# Shaping a nanobody against a four-helix bundle

A tyrosine on a loop, beside a stretch of helical surface, is the landmark of this binding site. The target is a four-helix bundle protein from an unclassified Chloroflexota bacterium, possibly one domain of a longer chain, and the binder is a nanobody. All structures and binding effects here come from computation rather than measurement.

Target sequence: MPFRFEGLEIWHKAREFSAHIYEVTAKFPQHELYGLANQMNRASNAVALLIAEGAGLDTNALFNHRLGLAVGETFEVVSGSFLALDRKYLTAEKQAEIYEWGDELARKINAFRNTLR

Starting nanobody: QVQLVESGGRLVQTGGSLRLSCAASGDTFSIYLMGWFRQAPGKEREFVAAIMFIIDKTYYADSVAGRFTISRDNAKNTVALQMNSLKPEDTAIYYCAAPLLTYSSRDDIYWGQGTQVTVSS

Predicted complex (target, then binder):
């Protein structure tokens, strides 16, 4: 039987987002591997992990709190993409793509949170 | 709650080979990247090599590319650094390092205690 989180669109979108961020950060200079690249990778993974963890909690209030943290991690990734753009690790086109993915993901997570009220 | 333990450092002659090992224990499911840094006396700690588990990609500092090979043993949560064609400038304490895969905003990195490599001329 699949886990509850496997049925959540936001979990699947978070997985896709994280996979994309890893591909982007893999092209960063090696000196960022334990720095900015790591920060963005951790935050991107945390989105999916927080959604999955929240889906296993006993109450909608606990789930909603975890989803709020997931939105925060999504924001951290987008913020990191601006820092990466400033350092010229990625193009403006790639940064805009990350911005749009993150914005859409955060909006979908927040929309889902409204259903838990 | 991750512990990293390095082993294999010793004295070797120029041109020799040496294999370092780093074993991870504890909540190792959170590890997505493991790597090696080194610090020579009077110098800053510098990156040597790393392997990213998710995409199975390896990274090497220019100074060791072609001479060092990083690999992992999936059965033991162990990462190895094979060092060939060793030079006196490779003399350093080698540290294993793994970043935390958490949803905290802290960017903590777990470090081993280090293992000494000495390359004699």
């Amino acid at each position: 039987m699949p886990f509850r989180f496997e049925g959540l669109e936001i979990w699947h979108k978070a997985r896709e987002f994280s996979a994309h961020i890893y591909e982007v950060t893999a092209k960063f200079p090696q000196h960022e591997l334990y720095g900015l690249a790591n920060q963005m990778n951790r935050a991107s993974n945390a989105v999916a992990l927080l959604i999955a963890e929240g889906a296993g909690l006993d109450t909608n209030a606990l789930f909603n709190h975890r989803l709020g943290l997931a939105v925060g991690e999504t924001f951290e990734v987008v913020s990191g993409s601006f820092l990466a753009l400033d350092r010229k690790y990625l193009t403006a086109e790639k940064q805009a793509e990350i911005y749009e993915w993150g914005d859409e993901l955060a909006r979908k997570i927040n929309a889902f949170r409204n259903t838990l009220r | 709650q991750v512990q990293l333990v390095e082993s294999g450092g010793r004295l070797v002659q120029t041109g020799g080979s040496l294999r370092l090992s780093c074993a991870a224990s504890g909540d190792t499911f959170s590890i997505y990247l493991m790597g090696w840094f080194r610090q020579a006396p009077g110098k800053e700690r510098e990156f040597v090599a790393a392997i990213m588990f998710i995409i199975d990609k390896t990274y090497y500092a220019d100074s060791v590319a072609g001479r060092f090979t990083i690999s992992r043993d999936n059965a033991k949560n162990t990462v190895a650094l094979q060092m060939n064609s060793l030079k006196p400038e490779d003399t350093a304490i080698y540290y294993c390092a793994a970043p935390l895969l958490t949803y905290s905003s802290r960017d903590d990195i777990y470090w081993g205690q280090g293992t000494q490599v000495t390359v004699s001329s």

Numbering is sequential along each chain, not by an antibody scheme. At the start, all three binding loops (CDR1, CDR2 and CDR3) and part of the framework meet the target, with several residues gathered around its loop tyrosine, Y34. Every change is made in the binder, and each variant is compared with the incumbent, the best design so far.

## 1. L100→R/Y103→D

In CDR3, L100 grazes target R42, while Y103 lies against target A46, L50 and E53 and hydrogen-bonds to E53. Predicted affinity is lower, and the variant has no reliable placement on the target. Charge may be responsible, since arginine would sit near R42 and aspartate near E53. The aromatic ring is also lost, and these effects cannot be separated.

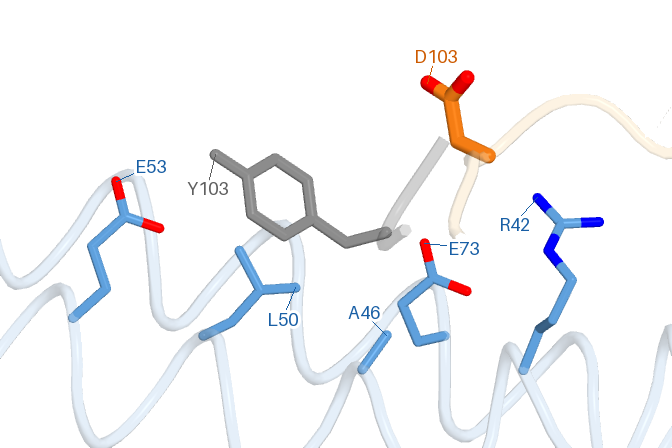
Y103→D laid onto the earlier pose near target R42, A46, L50 and E53, with the old side chain gray, the new one orange and target residues blue. Each close-up shows one of several predicted models, with close polar atoms joined by dashes; the text follows the consensus of the predictions, so the two can differ.

## 2. P99→A/T102→G

P99 in CDR3 rests against target Y34 and N38, and T102 lightly brushes target R42 and A46. The calculation disfavors the pair and finds no convincing binding geometry. Both changes give the backbone more freedom, so a looser CDR3 is a plausible cause.

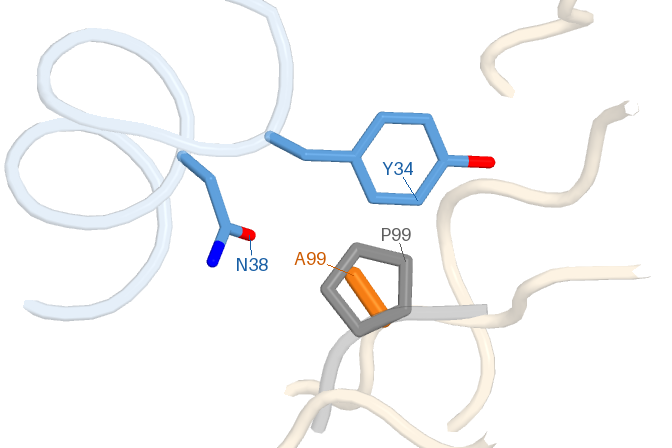
P99→A beside target Y34 and N38.

## 3. P99→A/D107→I

The same proline change now accompanies one at D107, a CDR3 residue that hydrogen-bonds to target Q39 and forms a salt bridge with R42, though it also lies near the like-charged E76. This combination is expected to hurt greatly, and its pose is uncertain. Isoleucine can make neither polar interaction, which may add to any cost of losing the proline.

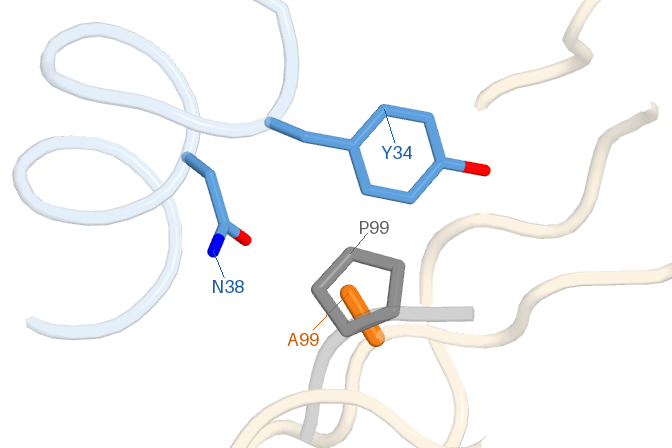
P99→A with target Y34 and N38.

## 4. I55→V

I55 in CDR2 makes only glancing contact with target A26. With valine, predicted affinity is higher, and this variant becomes the incumbent. V55 settles against target Y22 and E23. Valine keeps isoleucine's branched shape with one carbon fewer, which may let the loop sit closer to the helix.

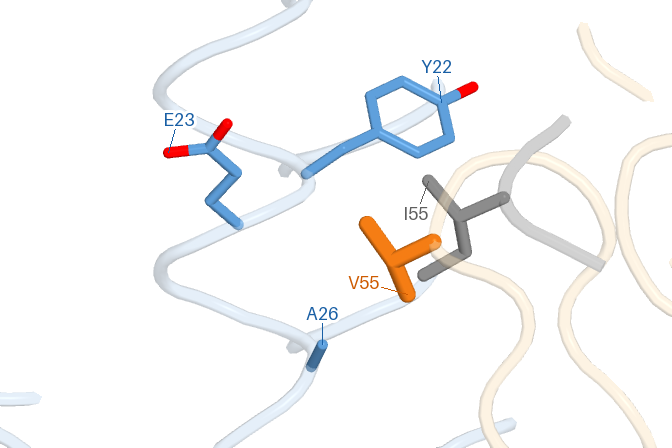
I55→V among target Y22, E23 and A26.

## 5. L100→S

Here the leucine skimming target R42 gives way to a small polar residue. Predicted affinity is essentially unchanged, so the incumbent stays. S100 only brushes target N38 and R42, suggesting that the leucine's bulk contributes little.

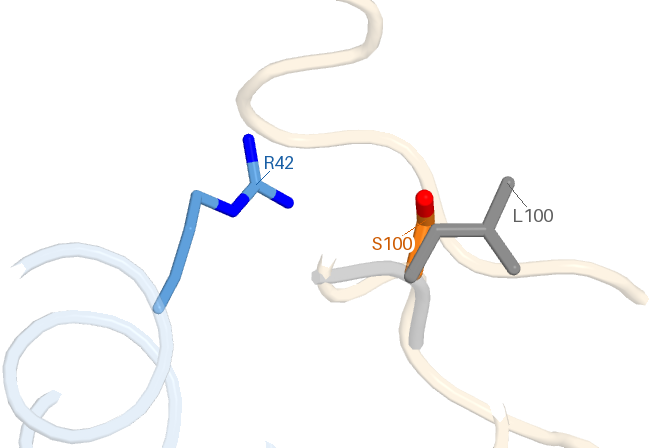
L100→S near target R42.

## 6. S105→H

In the incumbent, S105 of CDR3 has a backbone hydrogen bond with target R42. The calculation shows no real preference, and serine is kept. H105 retains only slight contact with R42, while binder D107 gains a hydrogen bond to target Q39. The loss and gain may roughly cancel.

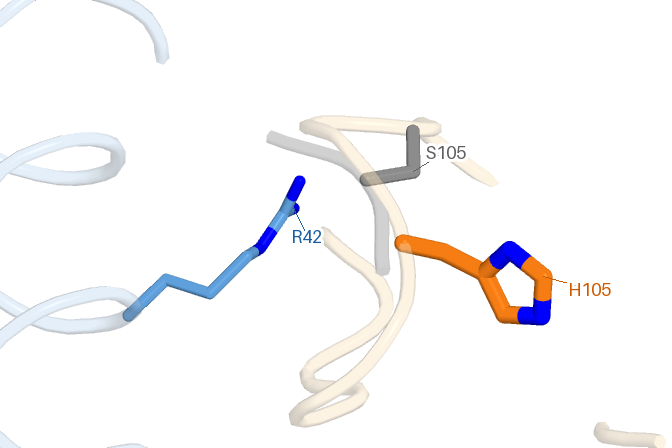
S105→H next to target R42.

## 7. T102→Y/Y103→S

These changes shift a tyrosine one place along CDR3. T102 scarcely reaches target R42, whereas Y103 covers target A46 and L50 and hydrogen-bonds to E53. The swap is expected to hurt, and no dependable pose emerges. Serine is probably too short to do Y103's work, though the added bulk at 102 could also be at fault.

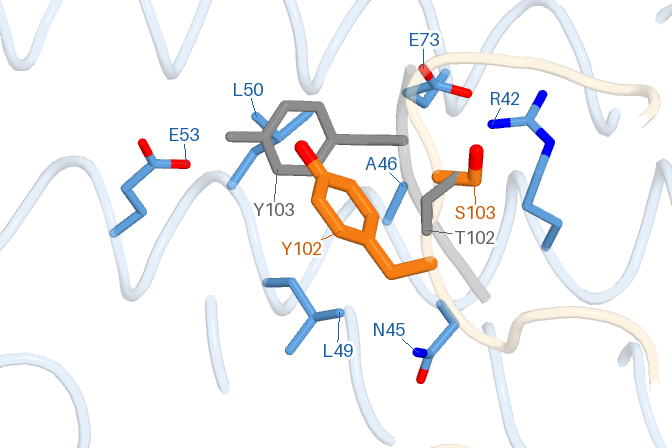
T102→Y/Y103→S with target R42, N45, A46, L50 and E53.

## 8. L33→I/T102→H

Binder L33 in CDR1 nestles against the target's own L33 and Y34, while T102 sits at the fringe of target R42. Predicted affinity is much lower, with the binding geometry unresolved. Isoleucine branches closer to the backbone than leucine and may fit this hydrophobic patch poorly, but histidine's share of the loss is unknown.

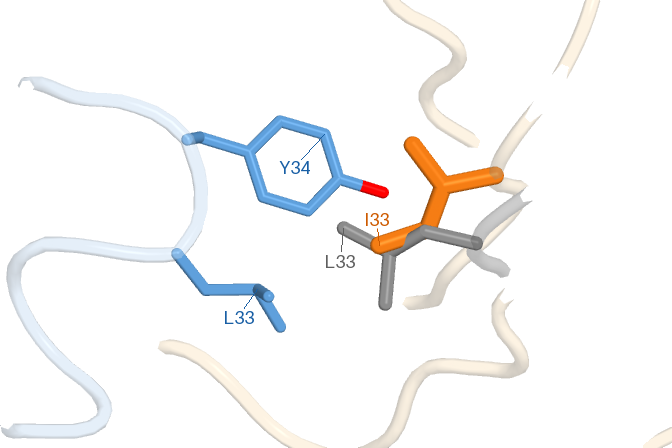
Binder L33→I beside target L33 and Y34.

## 9. M52→N/L100→S

M52 in CDR2 loosely touches target Y22, A26, L33 and N41, and L100 still grazes target R42. The calculation strongly favors this variant, which becomes the incumbent and carries both changes forward with V55.

N52 has just a light contact with target A26, and S100 now makes a backbone hydrogen bond to target N38. Because L100→S alone was neutral in variant 5, the gain seems to need N52, either by itself or together with the serine. Removing a long, loosely fitting methionine may let neighboring residues seat better.

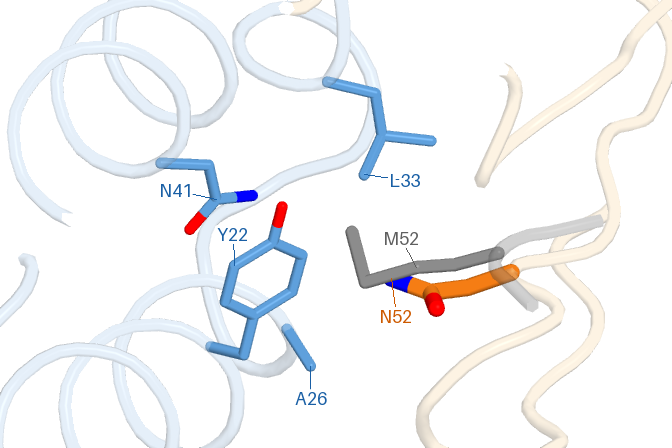
M52→N among target Y22, A26, L33 and N41.

## 10. Y59→V/A98→Y

Y59 in CDR2 hydrogen-bonds to the backbone of target A26 and leans on target Q30 and L33. A98 in CDR3 just reaches target Y34. Together the changes are expected to hurt badly, and the binder cannot be placed with confidence. Valine lacks tyrosine's reach and hydroxyl, while a new ring at 98 could crowd Y34.

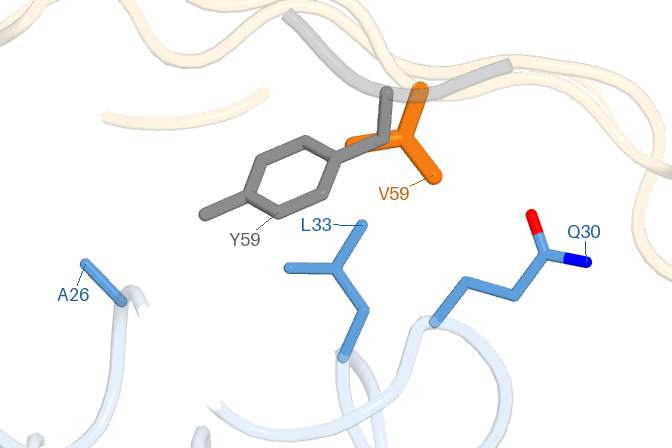
Y59→V near target A26, Q30 and L33.

## 11. V55→I/P99→A

V55, now against target E23 and A26, reverts to isoleucine, and P99, against target Y34 and N38, becomes alanine. Predicted affinity is far lower, and the pose is unreliable. The reversion undoes an earlier gain. All three variants containing P99→A lose ground, which suggests the proline matters, although it is never changed alone.

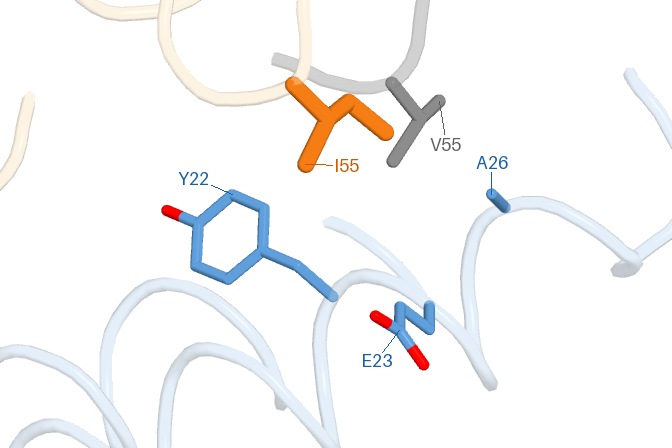
V55→I with target Y22, E23 and A26.

## 12. T102→A

This time T102, with its faint contact to target R42, is changed on its own. The change is expected neither to help nor to hurt, and threonine stays. A102 touches R42 just as lightly. Threonine's hydroxyl therefore seems dispensable, though that does not show that glycine or a large ring is tolerated.

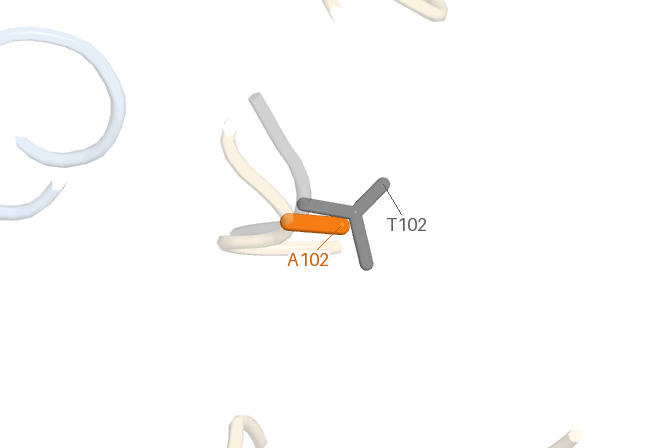
T102→A, with no target residue close enough to be drawn.

## 13. G35→W

G35 in CDR1 hydrogen-bonds through its backbone to target Y34. Tryptophan is heavily disfavored by the calculation, which yields no trustworthy arrangement of the complex. The largest side chain probably takes up room that Y34 needs, or disturbs the binder residues around it.

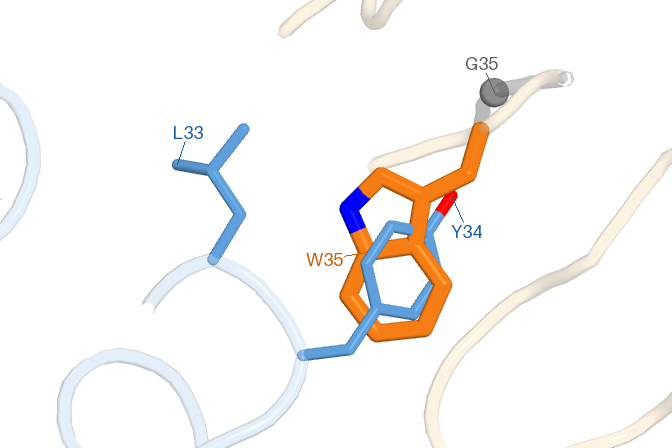
G35→W laid onto the earlier pose beside target L33 and Y34.

## 14. Y32→N

Y32 in CDR1 fits against target Y22, N38 and N41 and hydrogen-bonds to both asparagines. With the change, predicted affinity is much lower. N32 makes a hydrogen bond to target Y22 but loses the ring's contacts. Binder S100 also loses its bond to N38, and binder L101 its packing against N41. The tyrosine thus appears to support CDR3's fit as well as its own.

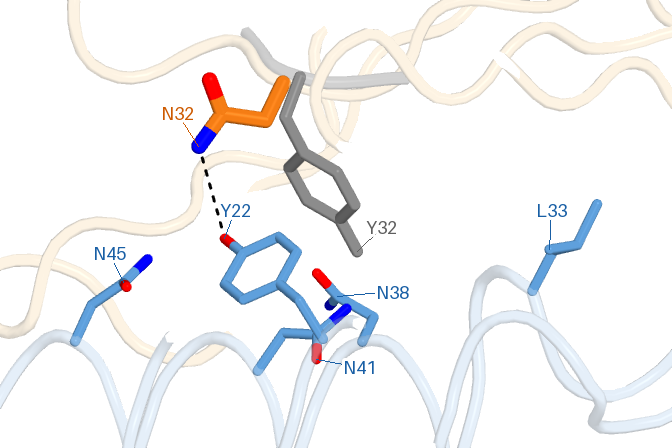
Y32→N among target Y22, N38 and N41.

## 15. I109→L

I109 in CDR3 presses against target Y34. Replacing it with its isomer is expected to hurt a great deal. L109 still lies against Y34, so the contacts do not explain the loss. The different branching might alter the fit or the shape of the loop.

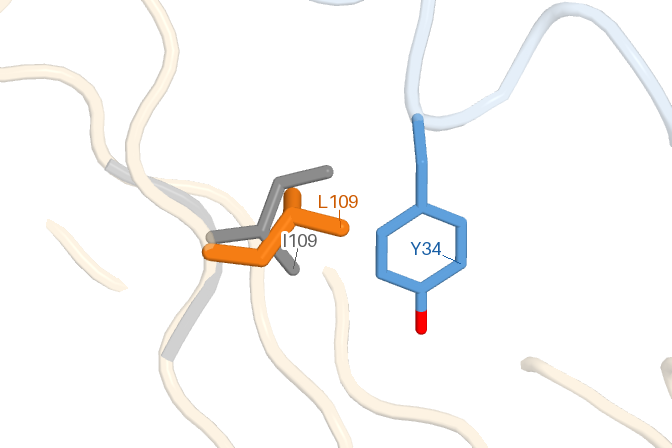
I109→L beside target Y34.

## 16. Y59→T

Y59, which bonds to the target's A26 backbone and rests on its Q30 and L33, is now changed alone. The calculation strongly disfavors threonine and leaves the pose in doubt. Threonine has a hydroxyl, but presumably cannot reach as far or cover the same surface. Losing this tyrosine may likewise account for much of variant 10's result.

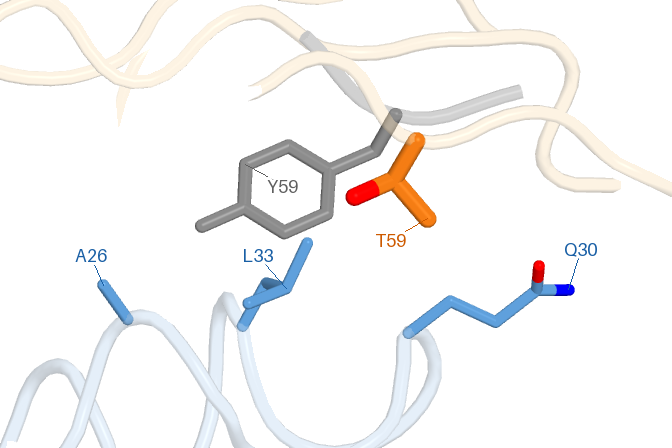
Y59→T near target A26, Q30 and L33.

## What this target wants from a binder

The best design overall is variant 9, carrying M52→N/I55→V/L100→S. Its predicted affinity is far higher than that of the starting nanobody, and its interface is modelled with moderate confidence.

Final nanobody: QVQLVESGGRLVQTGGSLRLSCAASGDTFSIYLMGWFRQAPGKEREFVAAINFIVDKTYYADSVAGRFTISRDNAKNTVALQMNSLKPEDTAIYYCAAPSLTYSSRDDIYWGQGTQVTVSS

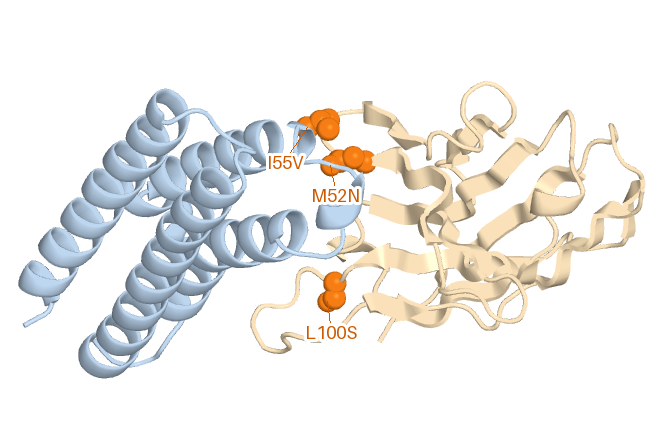
The final complex, with the target pale blue, the binder pale orange and the side chains that differ from the start as orange spheres.

The predictions favor a closely fitted, mostly nonpolar pocket for target Y34, formed by binder L33, G35, F37, A97, P99 and I109. Glycine at 35 and isoleucine at 109 are each supported by a single change, while the case for L33 and P99 rests on paired changes.

Along the helices, the calculation prefers tyrosines that combine broad contact with hydrogen bonding. Binder Y32 serves target Y22, N38 and N41, and binder Y59 serves target A26, Q30 and L33. Binder Y103 plays a similar part at target A46, L50 and E53, though it is never changed alone.

Smaller side chains are favored at two CDR2 positions: valine at 55, and asparagine at 52 when paired with serine at 100. Positions 100, 102 and 105 accept serine, alanine and histidine respectively with little predicted effect.

The predictions argue against bulk at 35, short replacements for the interface tyrosines and, more tentatively, loosening CDR3 or placing like charges near target R42 and E53. Around target Y34, even exchanging isoleucine for leucine can carry a large predicted cost.